# Reading an antibody interface on hydroxyisourate hydrolase

A leucine on a β-strand of hydroxyisourate hydrolase offers a binder two things to hold: a greasy side chain to pack against and a backbone open to hydrogen bonds. This enzyme is our target, and the binder is an antibody Fv whose loops meet that leucine and its neighbours.

Target sequence: MNAGISIHVVDVATGKVAEGLTVSVERLKDGNRELTCAGQIAANGLFAELADHSEMFEPGQYEVCLDVADFYRAQGIQLPQVPFLDVLVYRFGLDDPQQHYHLPFKLTAWGLSCFRGGA

Starting design: VH: QVQLVQSGAEVKKPGASVKVSCKASGYTFTKSIINWVRQATGQGLEWMGWMFIGTGSTGYAQKFQGRVTMTRNTSISTAYMELSSLRSEDTAVYYCARAPAKTPTGTYLVMDVWGQGTTVTVSS VL: QSVLTQPPSVSAAPGQKVTISCSGSSSDVNLDYAYWYQQLPGTAPKLLIYSVNKRASGIPDRFSGSKSGTSATLGITGLQTGDEADYYCGTQEKKNRLNAVFGGGTKLTVL

Predicted starting complex, target first:
Amino acid sequence: MNAGISIHVVDVATGKVAEGLTVSVERLKDGNRELTCAGQIAANGLFAELADHSEMFEPGQYEVCLDVADFYRAQGIQLPQVPFLDVLVYRFGLDDPQQHYHLPFKLTAWGLSCFRGGA
Amino acid sequence: QVQLVQSGAEVKKPGASVKVSCKASGYTFTKSIINWVRQATGQGLEWMGWMFIGTGSTGYAQKFQGRVTMTRNTSISTAYMELSSLRSEDTAVYYCARAPAKTPTGTYLVMDVWGQGTTVTVSS
Amino acid sequence: QSVLTQPPSVSAAPGQKVTISCSGSSSDVNLDYAYWYQQLPGTAPKLLIYSVNKRASGIPDRFSGSKSGTSATLGITGLQTGDEADYYCGTQEKKNRLNAVFGGGTKLTVL
């Protein structure tokens, strides 16, 4: 297991990975946000393994942002005018940057499940 | 001194491709976002997409999806934009622009350093 | 067609004040992140204002920004002939916050 963060996303309504879902990871420090990485979920359901960027992670508070409403609209799902989940924000602490932090998201337009793996 | 220096002007025929380079200096290239923006003569700015240089991740504007490819070579601090299947309406000045990766609000679209622009002319 | 609307031109005399508006539907754009660029003739754009009202480094305080409802505004006081330029607003799209959008631009003429 490479040190750093990995993210996997499954759309529970279809049982398929959420290919094309926009993801960003930010660090929160001293009233500022710093983009650590951004991109889209790949065909294997992963947002690229970040092991070659372990020097970009230090102990601290992080957020994963998932553009959930945009993803479901692109799938043709009809959402309320104010969607229940728009940009989903998952804040977590990273204490030991030499560990692997795996974040397995299970999503619908109406909810999520996520807990840390990879320890 | 932070600067972005772009490759020279290009003249292309319809159906060809063009690849514009953008060499960065004076800052840590791999911890930045490079945007590409074009401007046709007498027209406004048109955003084409971004690349987070550290990971090579990209996001393309819908209009250019399928025709644009953004790449980089971190060993020479250079970003590239390639536009394929050129047509006359692609005639424009193409800019690269750096956005800061650290903000108090978490917005990463504010382009604080721009290249000088590269004129691309598409004509038969 | 841009989802951000700017007047195509404005003019004023040296020493006067001018404002340039930038409007868009709240369903299309998030103007809480509005920014402004100045483009002098024959040059690349230059950042003036970001996050609605924050001046970029080196920008004099006669340039200001504000927001009200679905409209952002660039204000320029003490106009100088060197302020004659095209001015562009921009922000992020609502549907994809990593996507940028620009207004159509406003030509400022200093008479």
């Amino acid at each position: 297991m490479n040190a750093g963060i990995s993210i996997h996303v499954v759309d529970v309504a279809t049982g398929k990975v959420a290919e094309g879902l926009t993801v960003s990871v930010e660090r929160l420090k001293d009233g500022n946000r710093e983009l650590t990485c951004a991109g889209q979920i790949a065909a294997n359901g992963l947002f690229a393994e970040l092991a070659d960027h372990s020097e970009m992670f230090e102990p601290g508070q992080y957020e994963v942002c998932l553009d959930v409403a945009d993803f479901y609209r692109a799938q043709g799902i009809q959402l309320p005018q104010v969607p229940f989940l728009d940009v989903l924000v998952y804040r977590f602490g990273l204490d030991d940057p030499q560990q692997h932090y795996h974040l397995p998201f299970k999503l619908t337009a109406w909810g999520l499940s996520c807990f840390r793996g990879g320890a | 001194q932070v600067q972005l220096v772009q490759s020279g002007a290009e003249v292309k025929k319809p159906g060809a491709s063009v690849k514009v380079s953008c060499k960065a200096s004076g800052y840590t290239f791999t911890k930045s976002i490079i945007n590409w923006v074009r401007q046709a003569t007498g027209q406004g700015l048109e955003w084409m997409g971004w690349m987070f240089i550290g990971t090579g991740s990209t996001g393309y504007a819908q209009k250019f999806q399928g025709r644009v490819t953004m790449t980089r070579n971190t060993s020479i601090s250079t970003a590239y934009m390639e536009l394929s299947s050129l047509r006359s309406e692609d005639t424009a000045v193409y800019y690269c622009a750096r956005a800061p990766a650290k903000t108090p609000t978490g917005t990463y679209l504010v382009m604080d350093v721009w290249g000088q622009g590269t004129t691309v002319t598409v004509s038969s | 067609q841009s989802v951000l609307t700017q007047p195509p031109s404005v003019s004023a005399a040296p020493g006067q004040k001018v404002t340039i508006s930038c409007s868009g539907s709240s369903s299309d754009v998030n103007l809480d992140y509005a920014y402004w660029y100045q483009q002098l003739p024959g040059t690349a754009p230059k950042l003036l204002i970001y996050s609605v009202n924050k001046r970029a480094s080196g920008i004099p305080d006669r340039f200001s920004g504000s927001k009200s409802g679905t409209s952002a505004t660039l204000g320029i006081t003490g106009l100088q002939t060197g302020d004659e330029a095209d001015y562009y607003c921009g922000t992020q799209e609502k549907k994809n916050r990593l996507n940028a959008v620009f207004g159509g631009g406003t030509k400022l003429t200093v008479l």

Every structure and binding outcome here comes from computation rather than experiment. Binder residues carry H: for the heavy chain or L: for the light chain, and target residues have no prefix. Numbering runs sequentially along each chain, not by an antibody scheme. Each variant is built from the running best and compared with it.

## CDR-H2 and the loops around it

The first variant makes two changes in CDR-H2, H:Phe52 to Met and H:Thr55 to Glu. The phenylalanine rests against the strand residues Leu35, Thr36 and Cys37, while the threonine only grazes Cys37, Ala38, Leu50 and His53. The pair is predicted to compromise affinity for the target. The variant has no reliable modelled pose, so there are no new contacts to read. A flexible chain in place of a ring, or a new charge beside nonpolar residues, could be responsible, but the two cannot be separated.

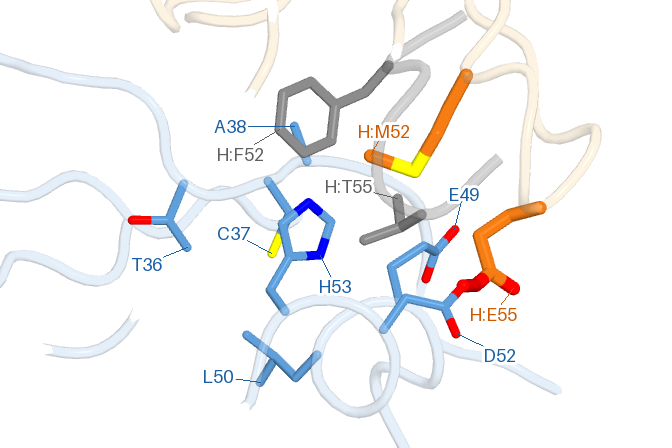
H:Phe52 to Met and H:Thr55 to Glu, with old side chains in gray, new ones in orange, and target residues including Thr36, Cys37, Ala38 and His53 in blue. The close-ups each come from a single predicted structure, whose polar contacts are dashed; only those that persist from model to model count as bonds in the text.

Over in CDR-L3, L:Arg97 to Leu replaces a residue that forms a salt bridge with Asp67, hydrogen-bonds to Ser24 and lies against Cys65 and Val87. This variant is predicted to bind far less tightly than the running best. It cannot be placed on the target with confidence. Leucine can imitate the hydrocarbon stem of arginine, but it lacks the charged, hydrogen-bonding tip, which is probably what this patch needs.

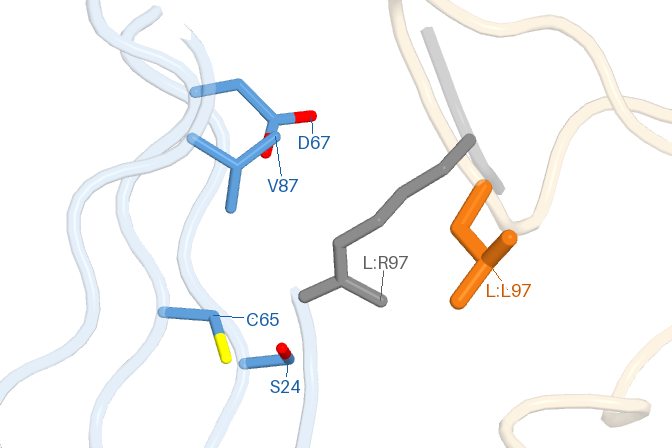
L:Arg97 to Leu, laid onto the earlier design's pose beside Ser24, Cys65, Asp67 and Val87.

The next variant combines H:Thr55 to Val with H:Ala101 to Gly. The threonine has only its light contacts around Cys37 and His53, while the alanine, in CDR-H3, shares a backbone-to-backbone hydrogen bond with Leu35. Swap in both and the binder ends up weaker in the prediction. Its pose is uncertain. Valine removes a hydroxyl, and glycine may loosen the backbone that pairs with Leu35, so either could contribute.

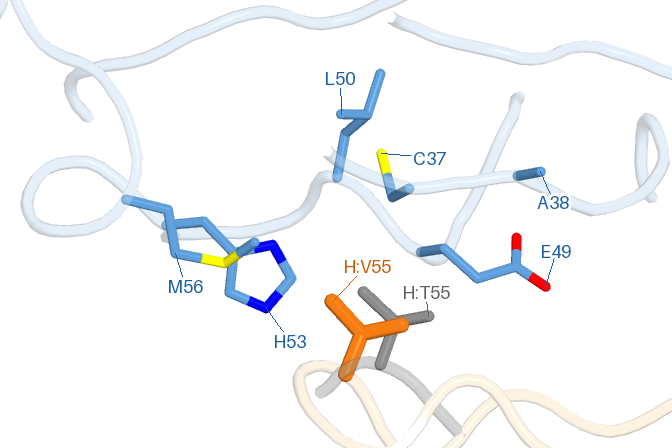
H:Thr55 to Val, with Cys37, Ala38, Glu49, Leu50, His53 and Met56.

H:Phe52 to Ile, made alone, exchanges the ring lying on Leu35, Thr36 and Cys37 for a smaller, branched side chain. Bearing this change, the binder is predicted to bind more strongly, and it replaces the starting design as the running best. Isoleucine keeps Leu35 and Cys37, while H:Thr55 now packs against Thr36 and Met56 and hydrogen-bonds to the Thr36 backbone. H:Ile33 loses its close packing on Leu35. A plausible reading is that less bulk at H:52 lets the rest of CDR-H2 settle against the strand. Notice that the new contacts belong to a neighbour of the changed residue.

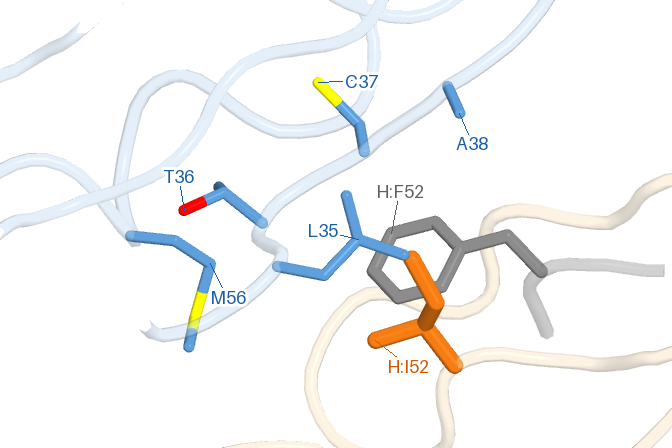
H:Phe52 to Ile, with Leu35, Thr36, Cys37, Ala38 and Met56.

## Side chains facing Leu35 and Asp67

H:Ile33 to Leu alters a CDR-H1 residue that now only brushes Leu35. The change is predicted to compromise affinity severely, and no dependable pose emerges. So light a contact does not explain so large a loss. Leucine branches one carbon farther from the backbone than isoleucine, which might disturb how the binder's own loops fit together.

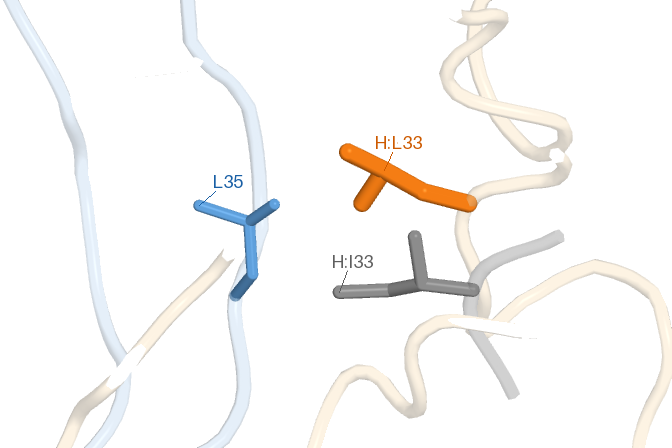
H:Ile33 to Leu, beside the target's Leu35.

In CDR-H3, H:Tyr108 to Val replaces a ring that lies against Glu26, Glu34 and Leu35. The tyrosine also hydrogen-bonds to Glu26 and to the backbone of Arg33 and Leu35. The valine variant is expected to bind much less tightly than the running best. Its position on the target is unresolved. Valine is short and has no polar group, so it probably supplies neither the reach nor the hydrogen bonding of tyrosine.

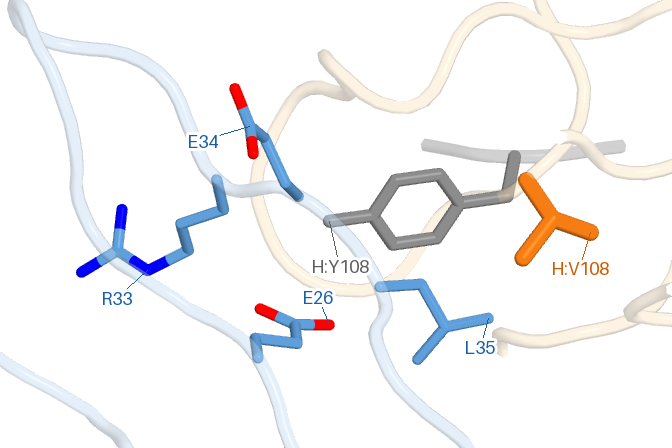
H:Tyr108 to Val, with Glu26, Arg33, Glu34 and Leu35.

L:Arg97 to Pro returns to the light-chain arginine, which in the running best pairs with Asp67, hydrogen-bonds to Ser24 and touches Val87. Swap in proline and the computed binding ends up far weaker, with no trustworthy pose. Like leucine, proline cannot form the salt bridge, which suggests a shared cause. Its ring may also restrict the loop's backbone.

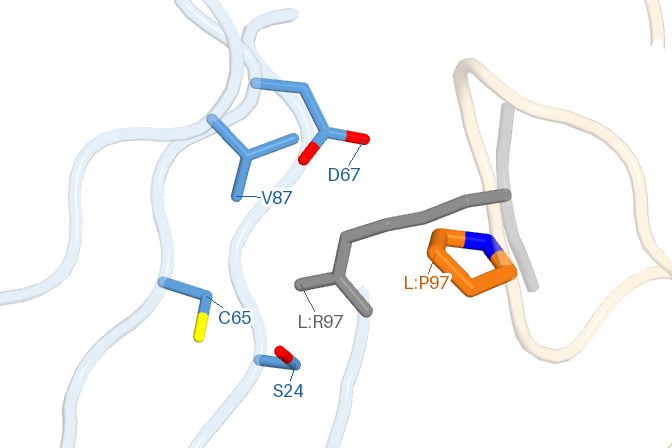
L:Arg97 to Pro, superimposed on the earlier design's pose with Ser24, Cys65, Asp67 and Val87.

## CDR-H3 and its surroundings

H:Lys102 to Glu reverses the charge of a residue that lies against Asn32 and Glu34. It sits between H:Ala101 and H:Thr103, whose backbones pair with the target strand. With this change, the binder is predicted to bind more strongly, and H:Glu102 joins H:Ile52 in the running best. Glutamate keeps both packing contacts and adds a hydrogen bond to Asn32. It also brings a negative charge close to Glu34, so charge alone would argue against it. The new hydrogen bond appears to outweigh that repulsion.

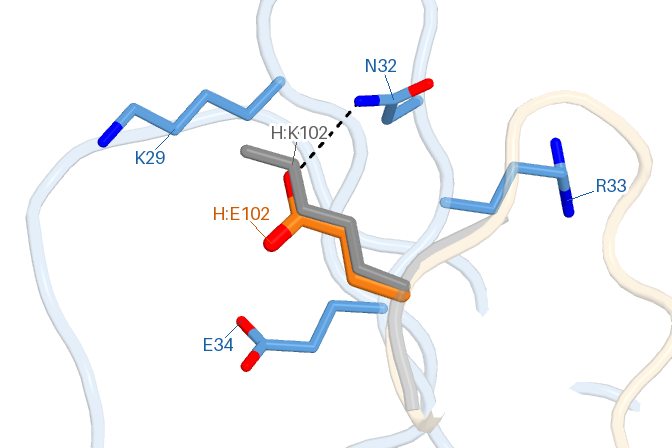
H:Lys102 to Glu, with Lys29, Asn32, Arg33 and Glu34.

H:Ile33 to Val and H:Thr58 to Trp come together, at CDR-H1 and CDR-H2 positions that just skim Leu35 and Ala38, respectively. The pair compromises predicted affinity. Neither new side chain keeps a steady contact with the target, and a new salt bridge from L:Arg97 to Glu26 does not make up the difference. The contacts leave the loss unexplained. It would fit a need for isoleucine's shape at H:33, but the bulky tryptophan could also be the cause.

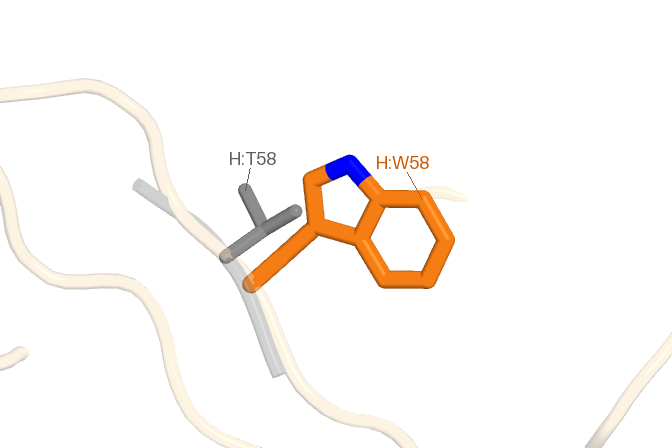
H:Thr58 to Trp, with no target residue near enough to be drawn.

Another variant pairs H:Tyr108 to Leu with L:Arg97 to Tyr. The original tyrosine packs and hydrogen-bonds around Glu26 and the stretch from Arg33 to Leu35, while the arginine engages Ser24, Asp67 and Val87. This variant is computed to bind far less tightly than the running best. No convincing arrangement of the complex is found. One change removes an aromatic ring and its hydroxyl, and the other a positive charge. The earlier single changes suggest that both could be costly, though their shares here are unknown.

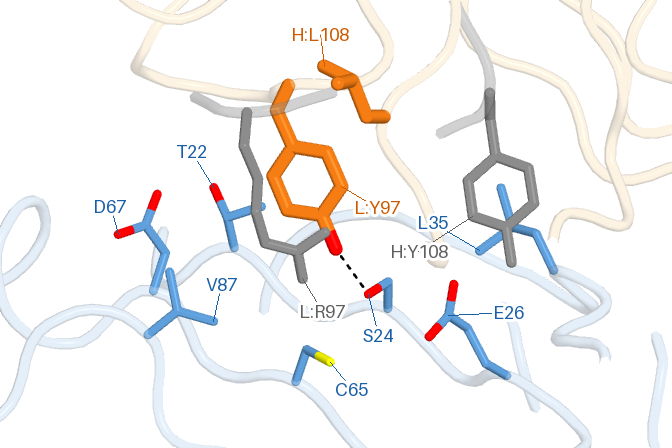
L:Arg97 to Tyr and H:Tyr108 to Leu, with target residues including Ser24, Glu26, Leu35 and Asp67.

H:Gly106 to Asn adds a side chain where CDR-H3 makes only glancing contact with Glu26 and Arg33. Put asparagine here and the modelled binding ends up weaker. The new residue touches the same pair just as lightly, but H:Glu102 loses its hydrogen bond to Asn32, and H:Tyr108 loses both its bond to the Arg33 backbone and its packing on Glu34. L:Leu98 does gain contact with Leu35. Glycine permits backbone angles that are harder for other residues, so it may help the loop present its neighbours to the target.

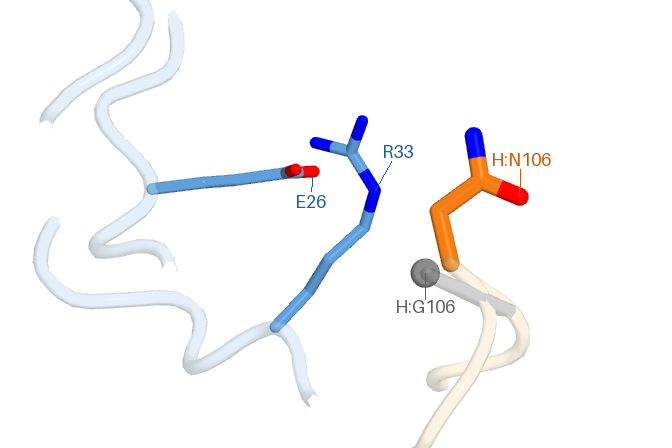
H:Gly106 to Asn, with Glu26 and Arg33.

Just before that glycine come the changes H:Pro104 to Leu and H:Thr105 to Gln. The proline lightly touches Gly31, Asn32 and Arg33, and the threonine grazes Arg33. Carrying both changes, the binder is predicted to bind much less strongly. The new residues make the same faint contacts, so the contacts do not account for the result. Losing proline's rigidity is one possibility, but neither change is tested alone.

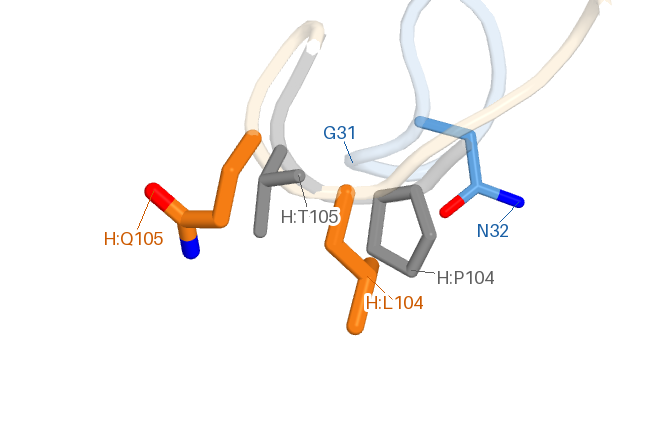
H:Pro104 to Leu and H:Thr105 to Gln, with Gly31 and Asn32.

H:Tyr108 to Thr puts a small hydroxyl-bearing residue in place of the ring that contacts Glu26, Arg33, Glu34 and Leu35. The change sharply compromises predicted affinity and leaves the pose in doubt. Taken with valine and leucine, threonine suggests that neither a hydrophobic side chain nor a hydroxyl is enough. The position seems to need a broad ring with a polar group at its far end.

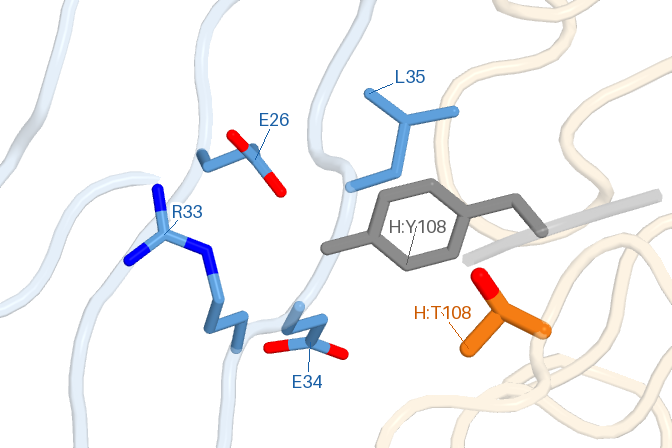
H:Tyr108 to Thr, laid onto the earlier design's pose with Glu26, Arg33, Glu34 and Leu35.

H:Ala101 to Met lengthens the side chain of the residue whose backbone pairs with Leu35. The methionine variant is predicted to bind far less tightly than the running best. It has no well-defined placement on the target. Methionine has the same backbone groups as alanine, so crowding by its side chain is a likely cause. The earlier glycine variant, although it carries a second change, is consistent with a preference for a residue that is small without being too flexible.

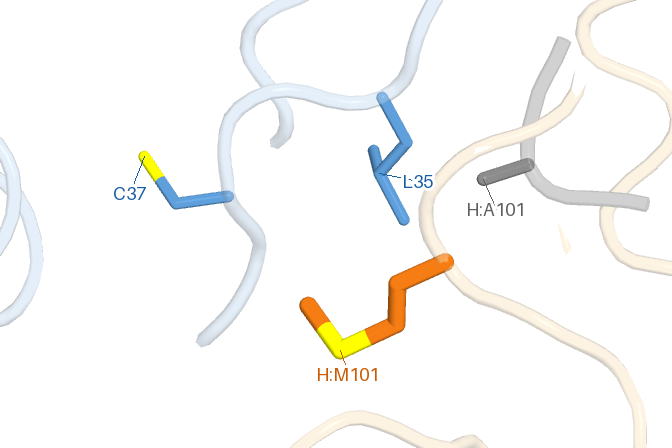
H:Ala101 to Met, with Leu35 and Cys37.

## CDR-L3 on either side of L:Arg97

L:Lys94 to Arg and L:Leu98 to Phe alter two residues that flank the arginine in its loop. The lysine scarcely reaches Asp86, and the leucine brushes Ser24 and Ala38. Swap in both and the binder ends up far stronger in the prediction, so both are carried into the running best.

L:Phe98 spreads across Thr22, Ser24, Leu35 and Ala38, while L:Arg94 lies against Asp70, close to the like charge of Arg73. Between them, the L:Lys95 backbone gains hydrogen bonds to Thr22 and Gln40, and L:Asn96 meets Gln40. In exchange, H:Ser57 loses its bond to the Ala38 backbone, and H:Tyr108 gives up its Glu34 packing and its bond to the Leu35 backbone. The ring plausibly covers surface that leucine leaves open, but the gain belongs to the two changes together.

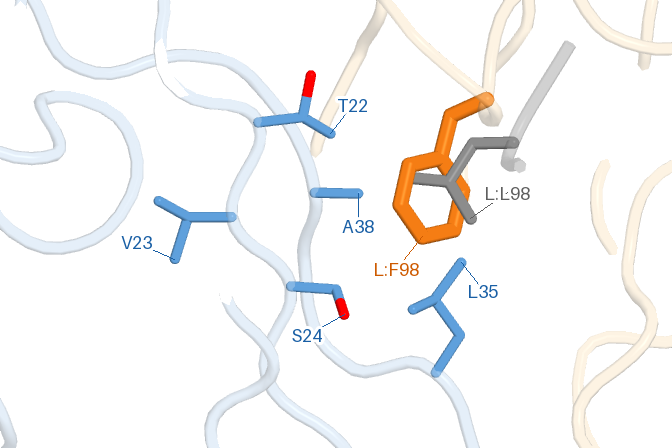
L:Leu98 to Phe, with Thr22, Val23, Ser24, Leu35 and Ala38.

## The interface as a whole

The best design overall carries H:Phe52 to Ile, H:Lys102 to Glu, L:Lys94 to Arg and L:Leu98 to Phe. Its interface is modelled with confidence, and it is predicted to bind far more strongly than the starting design.

Final design: VH: QVQLVQSGAEVKKPGASVKVSCKASGYTFTKSIINWVRQATGQGLEWMGWMIIGTGSTGYAQKFQGRVTMTRNTSISTAYMELSSLRSEDTAVYYCARAPAETPTGTYLVMDVWGQGTTVTVSS VL: QSVLTQPPSVSAAPGQKVTISCSGSSSDVNLDYAYWYQQLPGTAPKLLIYSVNKRASGIPDRFSGSKSGTSATLGITGLQTGDEADYYCGTQERKNRFNAVFGGGTKLTVL

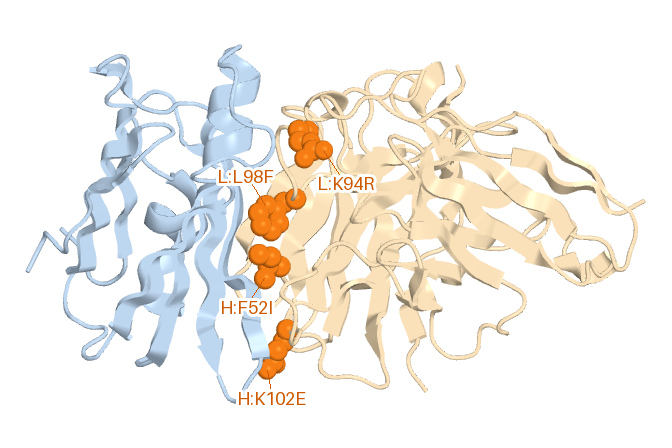
The whole final complex, with the target in pale blue, the binder in pale orange and the side chains that differ from the start as orange spheres.

The predictions favor a binder that surrounds Leu35 and its strand with well-fitted hydrophobic side chains. H:Ile52, H:Tyr108 and L:Phe98 all meet the leucine, and H:Trp50 covers Ala38. The backbones of H:Ala101 and H:Thr103 pair with the same strand, supported by hydrogen bonds from H:Thr55 to the Thr36 backbone and from H:Glu102 to Asn32.

They also favor a compact, branched residue at H:52, tyrosine at H:108 to reach Glu26, and arginine at L:97 to pair with Asp67, along with L:Arg94 and L:Phe98 as a combination. They argue against removing the H:108 ring or the L:97 charge, adding bulk at H:101, or disturbing H:Ile33 and the stretch from H:Pro104 to H:Gly106, which seem to matter despite hardly touching the target.